# A nanobody against Entamoeba invadens ribosomal protein L23A

Target, the putative 60S ribosomal protein L23A from Entamoeba invadens IP1: MAGKKVTSTHFRCAPTKKQPKSPKYARCIKSNRIKLDEFAVIKFPLSTETALKMIEDHNTIVFLCDQRANKATIKRAVEKRYQTKVVKINTLVRLDGLKKAFVRLAPNVEAMEVATKIGLF

Starting nanobody (VHH): QVQLQESGGGLVQAGGSLRLSCAVSGISSPISAGYWYRQAPGKQRELVAIIFRSGRTYYADSAKGRFTISRDNTKNTVYLQMDNLKPEDTAVYYCNAFYRDDRYWGQGTQVTVSS

Co-folded model of the target and the binder:
């Protein structure tokens, strides 16, 4: 019973983060998400060997995007900018702070044709 | 060092055929993709055909049905067979190879189709 020292903060669980002033409190990045449009979201498509293989094998174009863009935002931007239909997006954040997006197109859309039109070739 | 050498260009009568070759040297593995472009006088360079390492091909509308791109990975050579040539096919034809994330260009070979 002596273990209940004067914990006037009502905390029984020490694992609770101690001060709410940590980064989990309002972040500037969240306040800036609504400023992104389709031209700011998508930086450029990648033309690496791996990216070309994705176009050929998986009907998928690889883009570099703003790190603040989520999958839904990227989907809308790609569909609007390139007049195509997206069925799936996977993302990762690179060490340089850009987001790499693997944008899989609908089966009735040829990623090769889209890539040619955007000048990837 | 990676180098591309085009050959097979020249003067041909309309309706004739030419086969362009692009030998790629200085590589230790097959190129990821081979390309043929052309540039007519006073016009922008345009894509003609692509061949990928898998053998899959793509053709610009102006080339479909008349041109055939192929590759020989043993010789590291990309070919463009051009049939039923027309005067509007007159241009400098450039080979391009995509290899280890870089693009390499040849010097170009002149194709002239007389009427």
């Amino acid at each position: 019973m002596a273990g209940k020292k004067v914990t006037s903060t009502h905390f029984r669980c020490a694992p609770t983060k101690k001060q709410p002033k940590s980064p989990k409190y309002a972040r500037c990045i969240k306040s800036n998400r609504i400023k992104l449009d389709e031209f700011a979201v998508i930086k450029f498509p990648l033309s690496t060997e791996t990216a070309l293989k994705m176009i050929e094998d998986h009907n998928t174009i690889v883009f570099l995007c703003d790190q603040r863009a989520n999958k839904a935002t990227i989907k809308r931007a790609v569909e609007k900018r390139y007049q195509t239909k997206v069925v799936k997006i996977n993302t990762l954040v690179r060490l340089d702070g850009l987001k790499k997006a693997f944008v899989r197109l609908a089966p009735n859309v040829e990623a090769m044709e889209v890539a040619t039109k955007i000048g990837l070739f | 060092q990676v180098q591309l050498q085009e050959s097979g260009g020249g003067l041909v009568q309309a309706g004739g055929s030419l086969r362009l070759s692009c030998a790629v040297s200085g590589i230790s593995s097959p190129i990821s993709a081979g390309y043929w472009y052309r540039q007519a006088p006073g016009k922008q360079r345009e894509l003609v055909a692509i061949i990928f390492r898998s053998g899959r091909t793509y053709y610009a509308d102006s080339a479909k049905g008349r041109f055939t791109i192929s590759r020989d990975n043993t010789k590291n050579t990309v070919y463009l067979q051009m049939d039923n040539l027309k005067p509007e096919d007159t241009a400098v034809y450039y080979c391009n190879a995509f290899y280890r994330d870089d693009r390499y260009w040849g010097q170009g070979t002149q194709v002239t189709v007389s009427s």

The site combines the target's helical residues Glu49, Leu52, Ile55, Glu56, Met112, Glu113, Thr116 and Lys117 with its loop residues Ser47, Thr48, Glu110, Leu120 and Phe121. Acidic and hydrophobic side chains lie close together here. All structures and binding outcomes below are computational predictions, not experimental measurements.

Numbering is sequential along each chain, without an antibody numbering scheme. Target residues are labelled as such, and all others belong to the nanobody. Each mutant is made from and compared with the current lead, initially the starting sequence.

## CDR2 and CDR3 at the hydrophobic surface

Ile50 to Pro changes a CDR2 residue that packs against target Phe121. The mutant ranks about the same and is not kept. Pro50 has no stable target contact, Phe98 leaves target Ser47, and Asp101 sits near the like-charged target Glu49. The isoleucine's packing appears dispensable in this background.

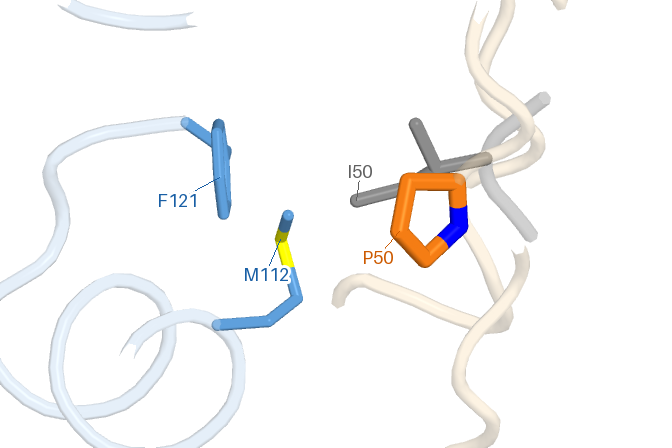
Ile50 to Pro beside target Met112 and Phe121, with the old side chain in gray, the new one in orange and target residues in blue. Throughout, dashed lines are the polar contacts of just the one model drawn; the discussion ignores those that don't recur across predictions.

Ile50 to Leu comes with Tyr58 to Arg, replacing the side chains that rest on target Phe121 and on target Met112 and Glu113, respectively. Predicted affinity decreases, and the model finds no reliable binding arrangement. Arginine could complement the nearby acids but may cover the methionine less well than a ring does. The effects of the two mutations cannot be separated.

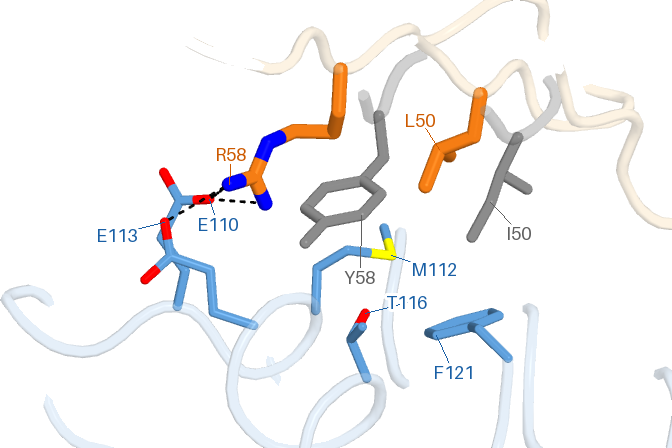
Tyr58 to Arg and Ile50 to Leu, with target Glu110, Met112, Glu113, Thr116 and Phe121.

Phe98 to Trp enlarges a CDR3 ring that lies against target Ser47, Thr48, Glu49 and Leu52. This mutant ranks worse and cannot be placed confidently on the target. The indole may be too bulky for the space.

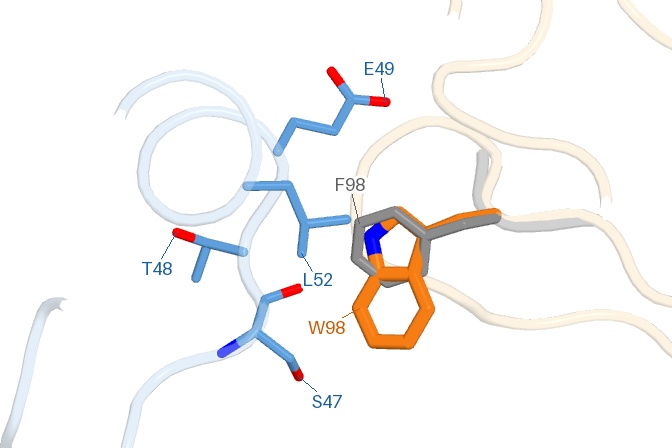
Phe98 to Trp, overlaid on the earlier design's pose, with target Ser47, Thr48, Glu49 and Leu52.

Phe52 to Leu and Phe98 to Leu remove two rings, the first packed on target Glu56 and Met112, the second on target Ser47, Thr48, Glu49 and Leu52. Predicted affinity rises, and this becomes the current lead. The leucine at 52 keeps both partners, while Leu98 touches only target Leu52. Ile50 gains target Met112, Asp101 lies close to target Glu49, and Arg103 loses its hydrogen bond to the backbone of target Leu120. Smaller hydrophobic groups may let the surfaces settle together, though neither mutation can be credited individually.

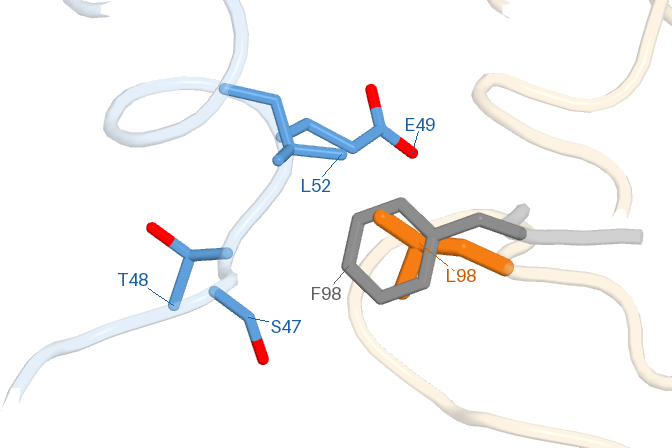
Phe98 to Leu, with target Ser47, Thr48, Glu49 and Leu52.

## CDR1 and CDR2 around the target's Glu49, Glu56 and Phe121

Ser32 to Ala is paired with Arg56 to Asn. The CDR1 serine packs on and hydrogen-bonds to target Glu49, and the arginine bonds to the backbone of target Glu56. By the model, the mutant is more likely to bind, so both mutations carry forward. Ala32 retains the packing, Asn56 hydrogen-bonds to target Glu56, and Arg53 gains a salt bridge with target Glu49. Removing the serine hydroxyl may free that carboxylate for Arg53, but the gain belongs to the pair.

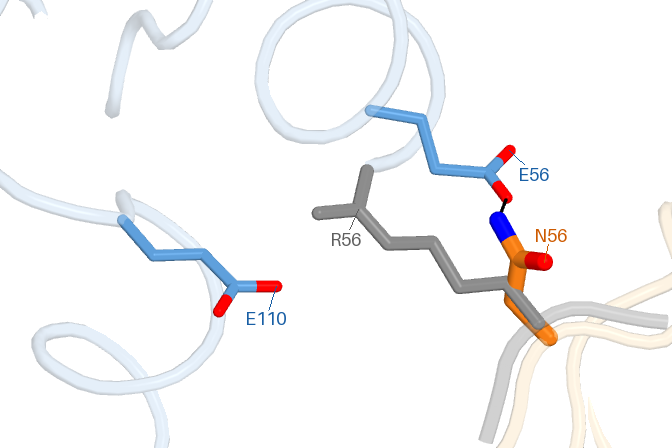
Arg56 to Asn, with target Glu56 and Glu110.

Ile50 to Arg puts a charge where the isoleucine now contacts target Met112 and Phe121. Predicted affinity falls. Arg50 still packs on target Phe121 and hydrogen-bonds to its backbone and to target Thr116, but the methionine contact is gone, as is the bond from Asn56 to target Glu56. The new bonds probably fail to repay the cost of fitting a long, charged group into hydrophobic surroundings.

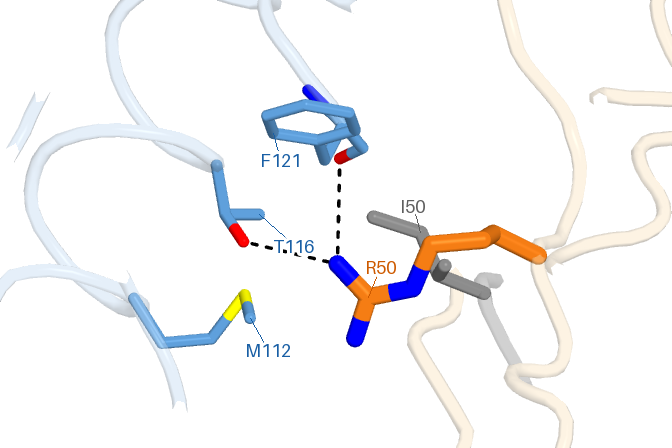
Ile50 to Arg, with target Met112, Thr116 and Phe121.

Ala32 to Arg replaces the methyl group resting on target Glu49. The mutant ranks far worse, with no dependable pose. Although the charges are complementary, there is probably too little room for arginine.

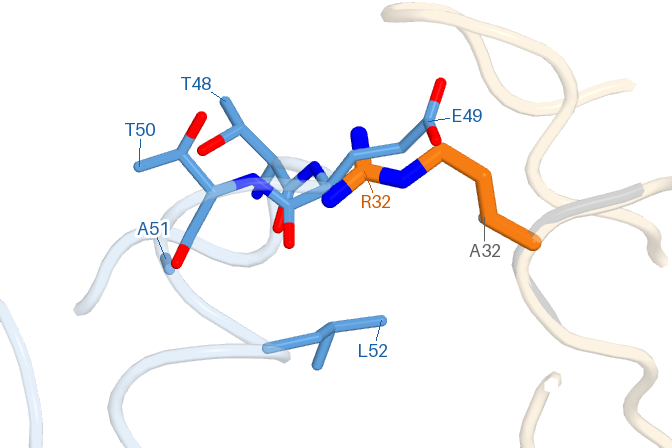
Ala32 to Arg, overlaid on the earlier design's pose, with target Thr48, Glu49, Thr50, Ala51 and Leu52.

Ser54 to Asp alters a CDR2 residue that hydrogen-bonds to target Glu56. Predicted affinity decreases. The bond gives way to two carboxylates in close proximity, which likely repel each other.

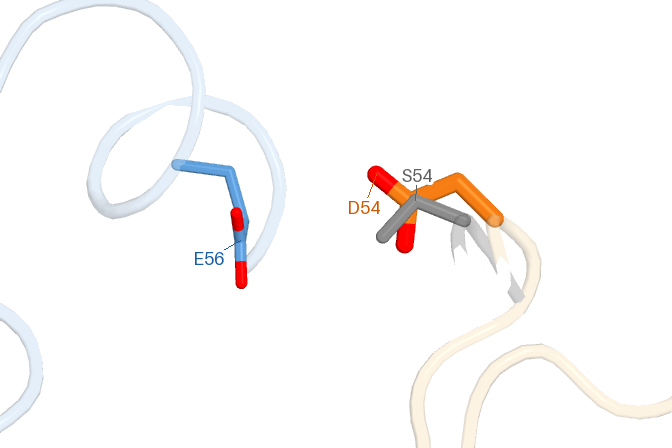
Ser54 to Asp, with target Glu56.

## The three loops along the target's Thr48 to Glu56 stretch

Ala32 to Leu and Asp101 to His both act beside target Glu49. The alanine packs against it, while the CDR3 aspartate hydrogen-bonds to its backbone and rests on target Thr48. The model makes this mutant much less likely to bind and gives it no trustworthy placement. Crowding at 32, loss of the backbone bond, or both could be responsible.

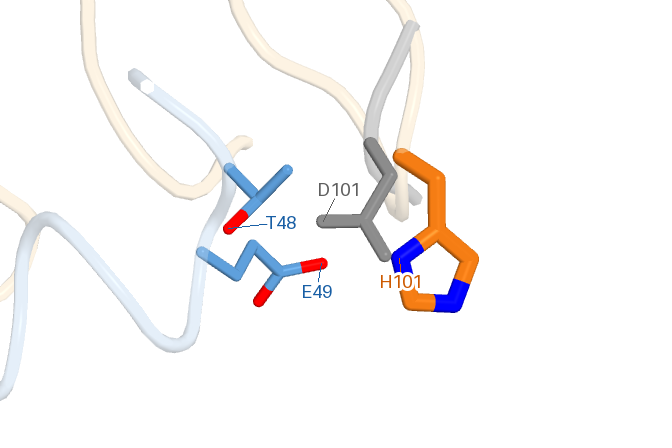
Asp101 to His, overlaid on the earlier design's pose, with target Thr48 and Glu49.

Ala33 to Val comes with Asp101 to Ser. The CDR1 alanine only grazes target Leu52, and the aspartate holds target Thr48 and the backbone of target Glu49. Predicted affinity falls sharply, and no well-defined complex emerges. Serine may be too short to replace the carboxylate, and the branched valine may add crowding.

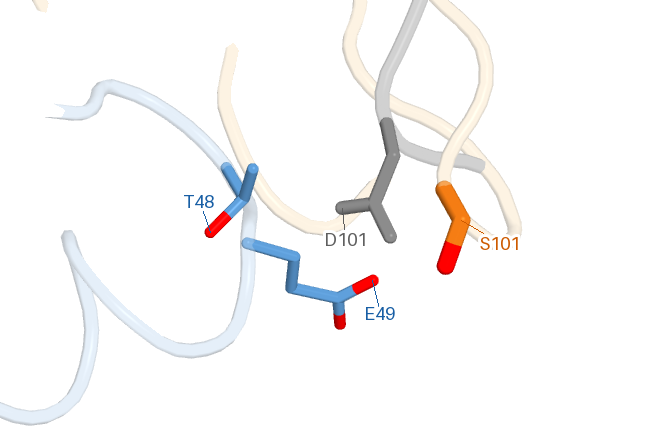
Asp101 to Ser, with target Thr48 and Glu49.

Ser54 to Asn and Tyr58 to Pro replace a hydrogen-bond partner of target Glu56 and a ring lying on target Met112. The pair ranks far worse, and its pose is uncertain. Proline removes the aromatic surface and could distort the strand leaving CDR2, though the larger residue at 54 may also contribute.

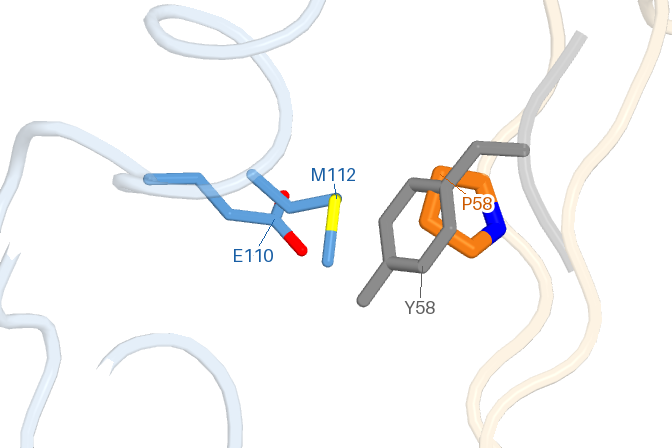
Tyr58 to Pro, with target Glu110 and Met112.

## Contacts with the target's Phe121 and Glu49

Tyr35 to Phe removes the hydroxyl from a CDR1 ring packed against target Phe121. Predicted affinity increases, making this the current lead. Phe35 keeps the ring contact, and the nanobody's Leu52 takes over from Leu98 in touching target Leu52. A wholly nonpolar ring plausibly suits this patch because it buries no hydroxyl.

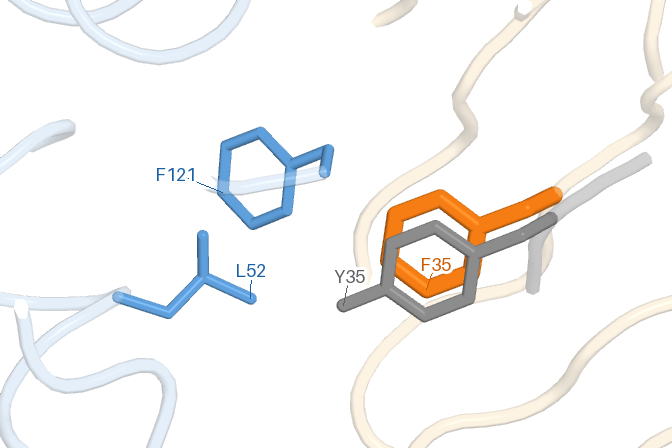
Tyr35 to Phe, with target Leu52 and Phe121.

Ala33 to Glu is combined with Asp101 to Ser. The alanine is in marginal contact with target Leu52, while the aspartate packs on target Thr48 and bonds to the backbone of target Glu49, close to its negative charge. The mutant is far less likely to bind, by the model, which settles on no convincing pose. Any relief of repulsion at 101 seems outweighed by the lost bond, by a new acid beside a hydrophobic residue, or by both.

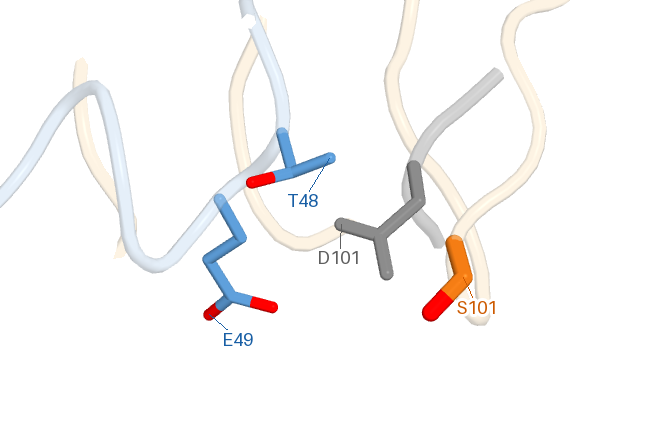
Asp101 to Ser, with target Thr48 and Glu49.

Ala32 to Leu and Asn56 to Gln lengthen the side chains that pack on target Glu49 and hydrogen-bond to target Glu56, respectively. Predicted affinity decreases steeply. Leu32 still touches its partner, but Gln56 only packs, without the bond. The nanobody's Leu52 leaves target Leu52, the Arg100 backbone loses a hydrogen bond to target Glu49, and Asp101 is no longer near that charge. Bulk at 32 may displace CDR3, consistent with the arginine result, although Gln56 could share the blame.

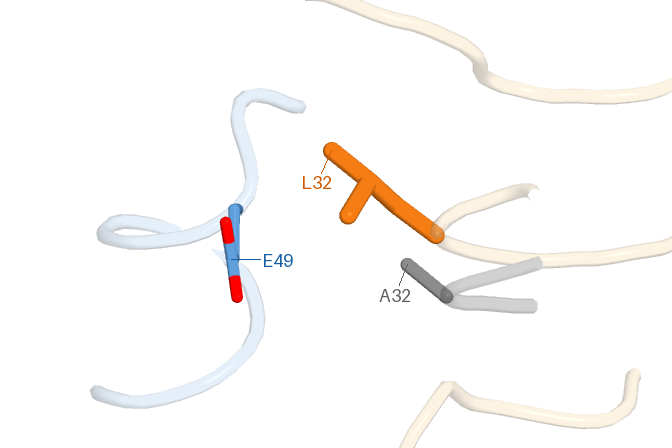
Ala32 to Leu, with target Glu49.

Ile50 to Pro returns in the current lead, where the isoleucine packs on target Phe121. The mutant ranks better and is carried forward. Pro50 now contacts target Phe121, as do framework Leu47 and the nanobody's Leu52. Tyr37 stops packing on that ring, Leu47 leaves target Thr116, and Ser54 bonds to target Glu56 through its backbone instead of its side chain. Compact proline may let its neighbours close around the ring. Its earlier neutral result suggests that the benefit depends on the intervening mutations.

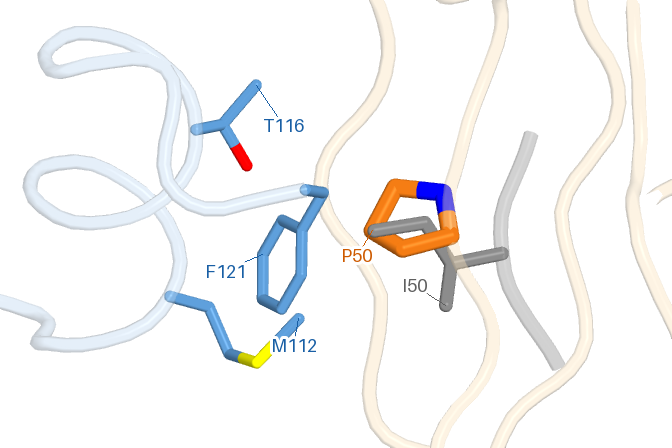
Ile50 to Pro, with target Met112, Thr116 and Phe121.

Asp101 to Met replaces a residue that packs on target Thr48 and hydrogen-bonds with target Glu49, both through its own backbone and to the target's, despite their like charges. Predicted affinity falls a long way. Met101 makes no lasting target contact. The bonds from the Arg100 backbone to target Glu49 and from Tyr58 to target Glu113 disappear, while Ser54 regains its side-chain bond to target Glu56. This single mutation suggests that the aspartate anchors CDR3, in keeping with the paired histidine and serine results.

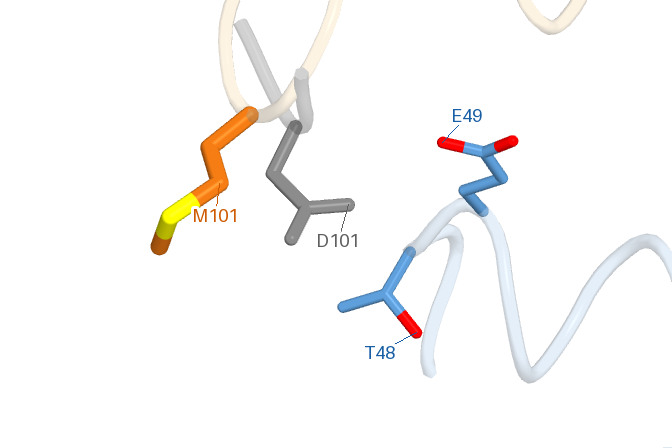
Asp101 to Met, with target Thr48 and Glu49.

## The resulting interface

The best design carries Ser32 to Ala, Tyr35 to Phe, Ile50 to Pro, Phe52 to Leu, Arg56 to Asn and Phe98 to Leu. It ranks far better than the start, and its predicted interface is confident.

Final sequence: QVQLQESGGGLVQAGGSLRLSCAVSGISSPIAAGFWYRQAPGKQRELVAPILRSGNTYYADSAKGRFTISRDNTKNTVYLQMDNLKPEDTAVYYCNALYRDDRYWGQGTQVTVSS

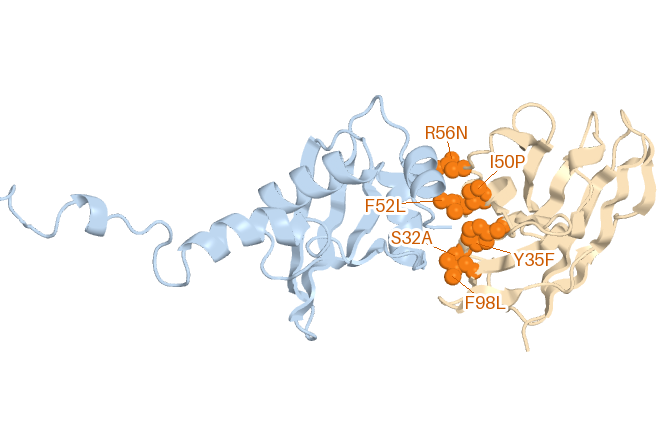
The final complex, with the target in pale blue, the nanobody in pale orange and side chains that differ from the start as orange spheres.

The predictions favor nonpolar packing around target Phe121, supplied by Phe35, Leu47, Pro50 and the nanobody's Leu52, with Tyr37 bonding to the target backbone there. They also favor keeping a ring at 58, where tyrosine covers target Met112, Glu113, Thr116 and Lys117 and hydrogen-bonds to that glutamate.

Around target Glu49, the preferred arrangement has a small Ala32, a salt bridge from Arg53, a backbone bond from Arg100, and Leu98 reaching across to target Leu52. Asp101 is worth keeping despite its charge, since every mutant lacking it ranks far worse. Target Glu56 is met by backbone bonds from Arg53 and Ser54 and by packing from the nanobody's Leu52 and Asn56, so short, neutral side chains appear to suit 54 and 56.

The predictions disfavor bulk at 32, tryptophan at 98, arginine at 50 and an acid at 54. Replacing Ala33 or Tyr58 also looks risky, though that evidence comes only from paired mutations. Although the site is acidic, the modelled designs gain more from close fit than from added positive charge.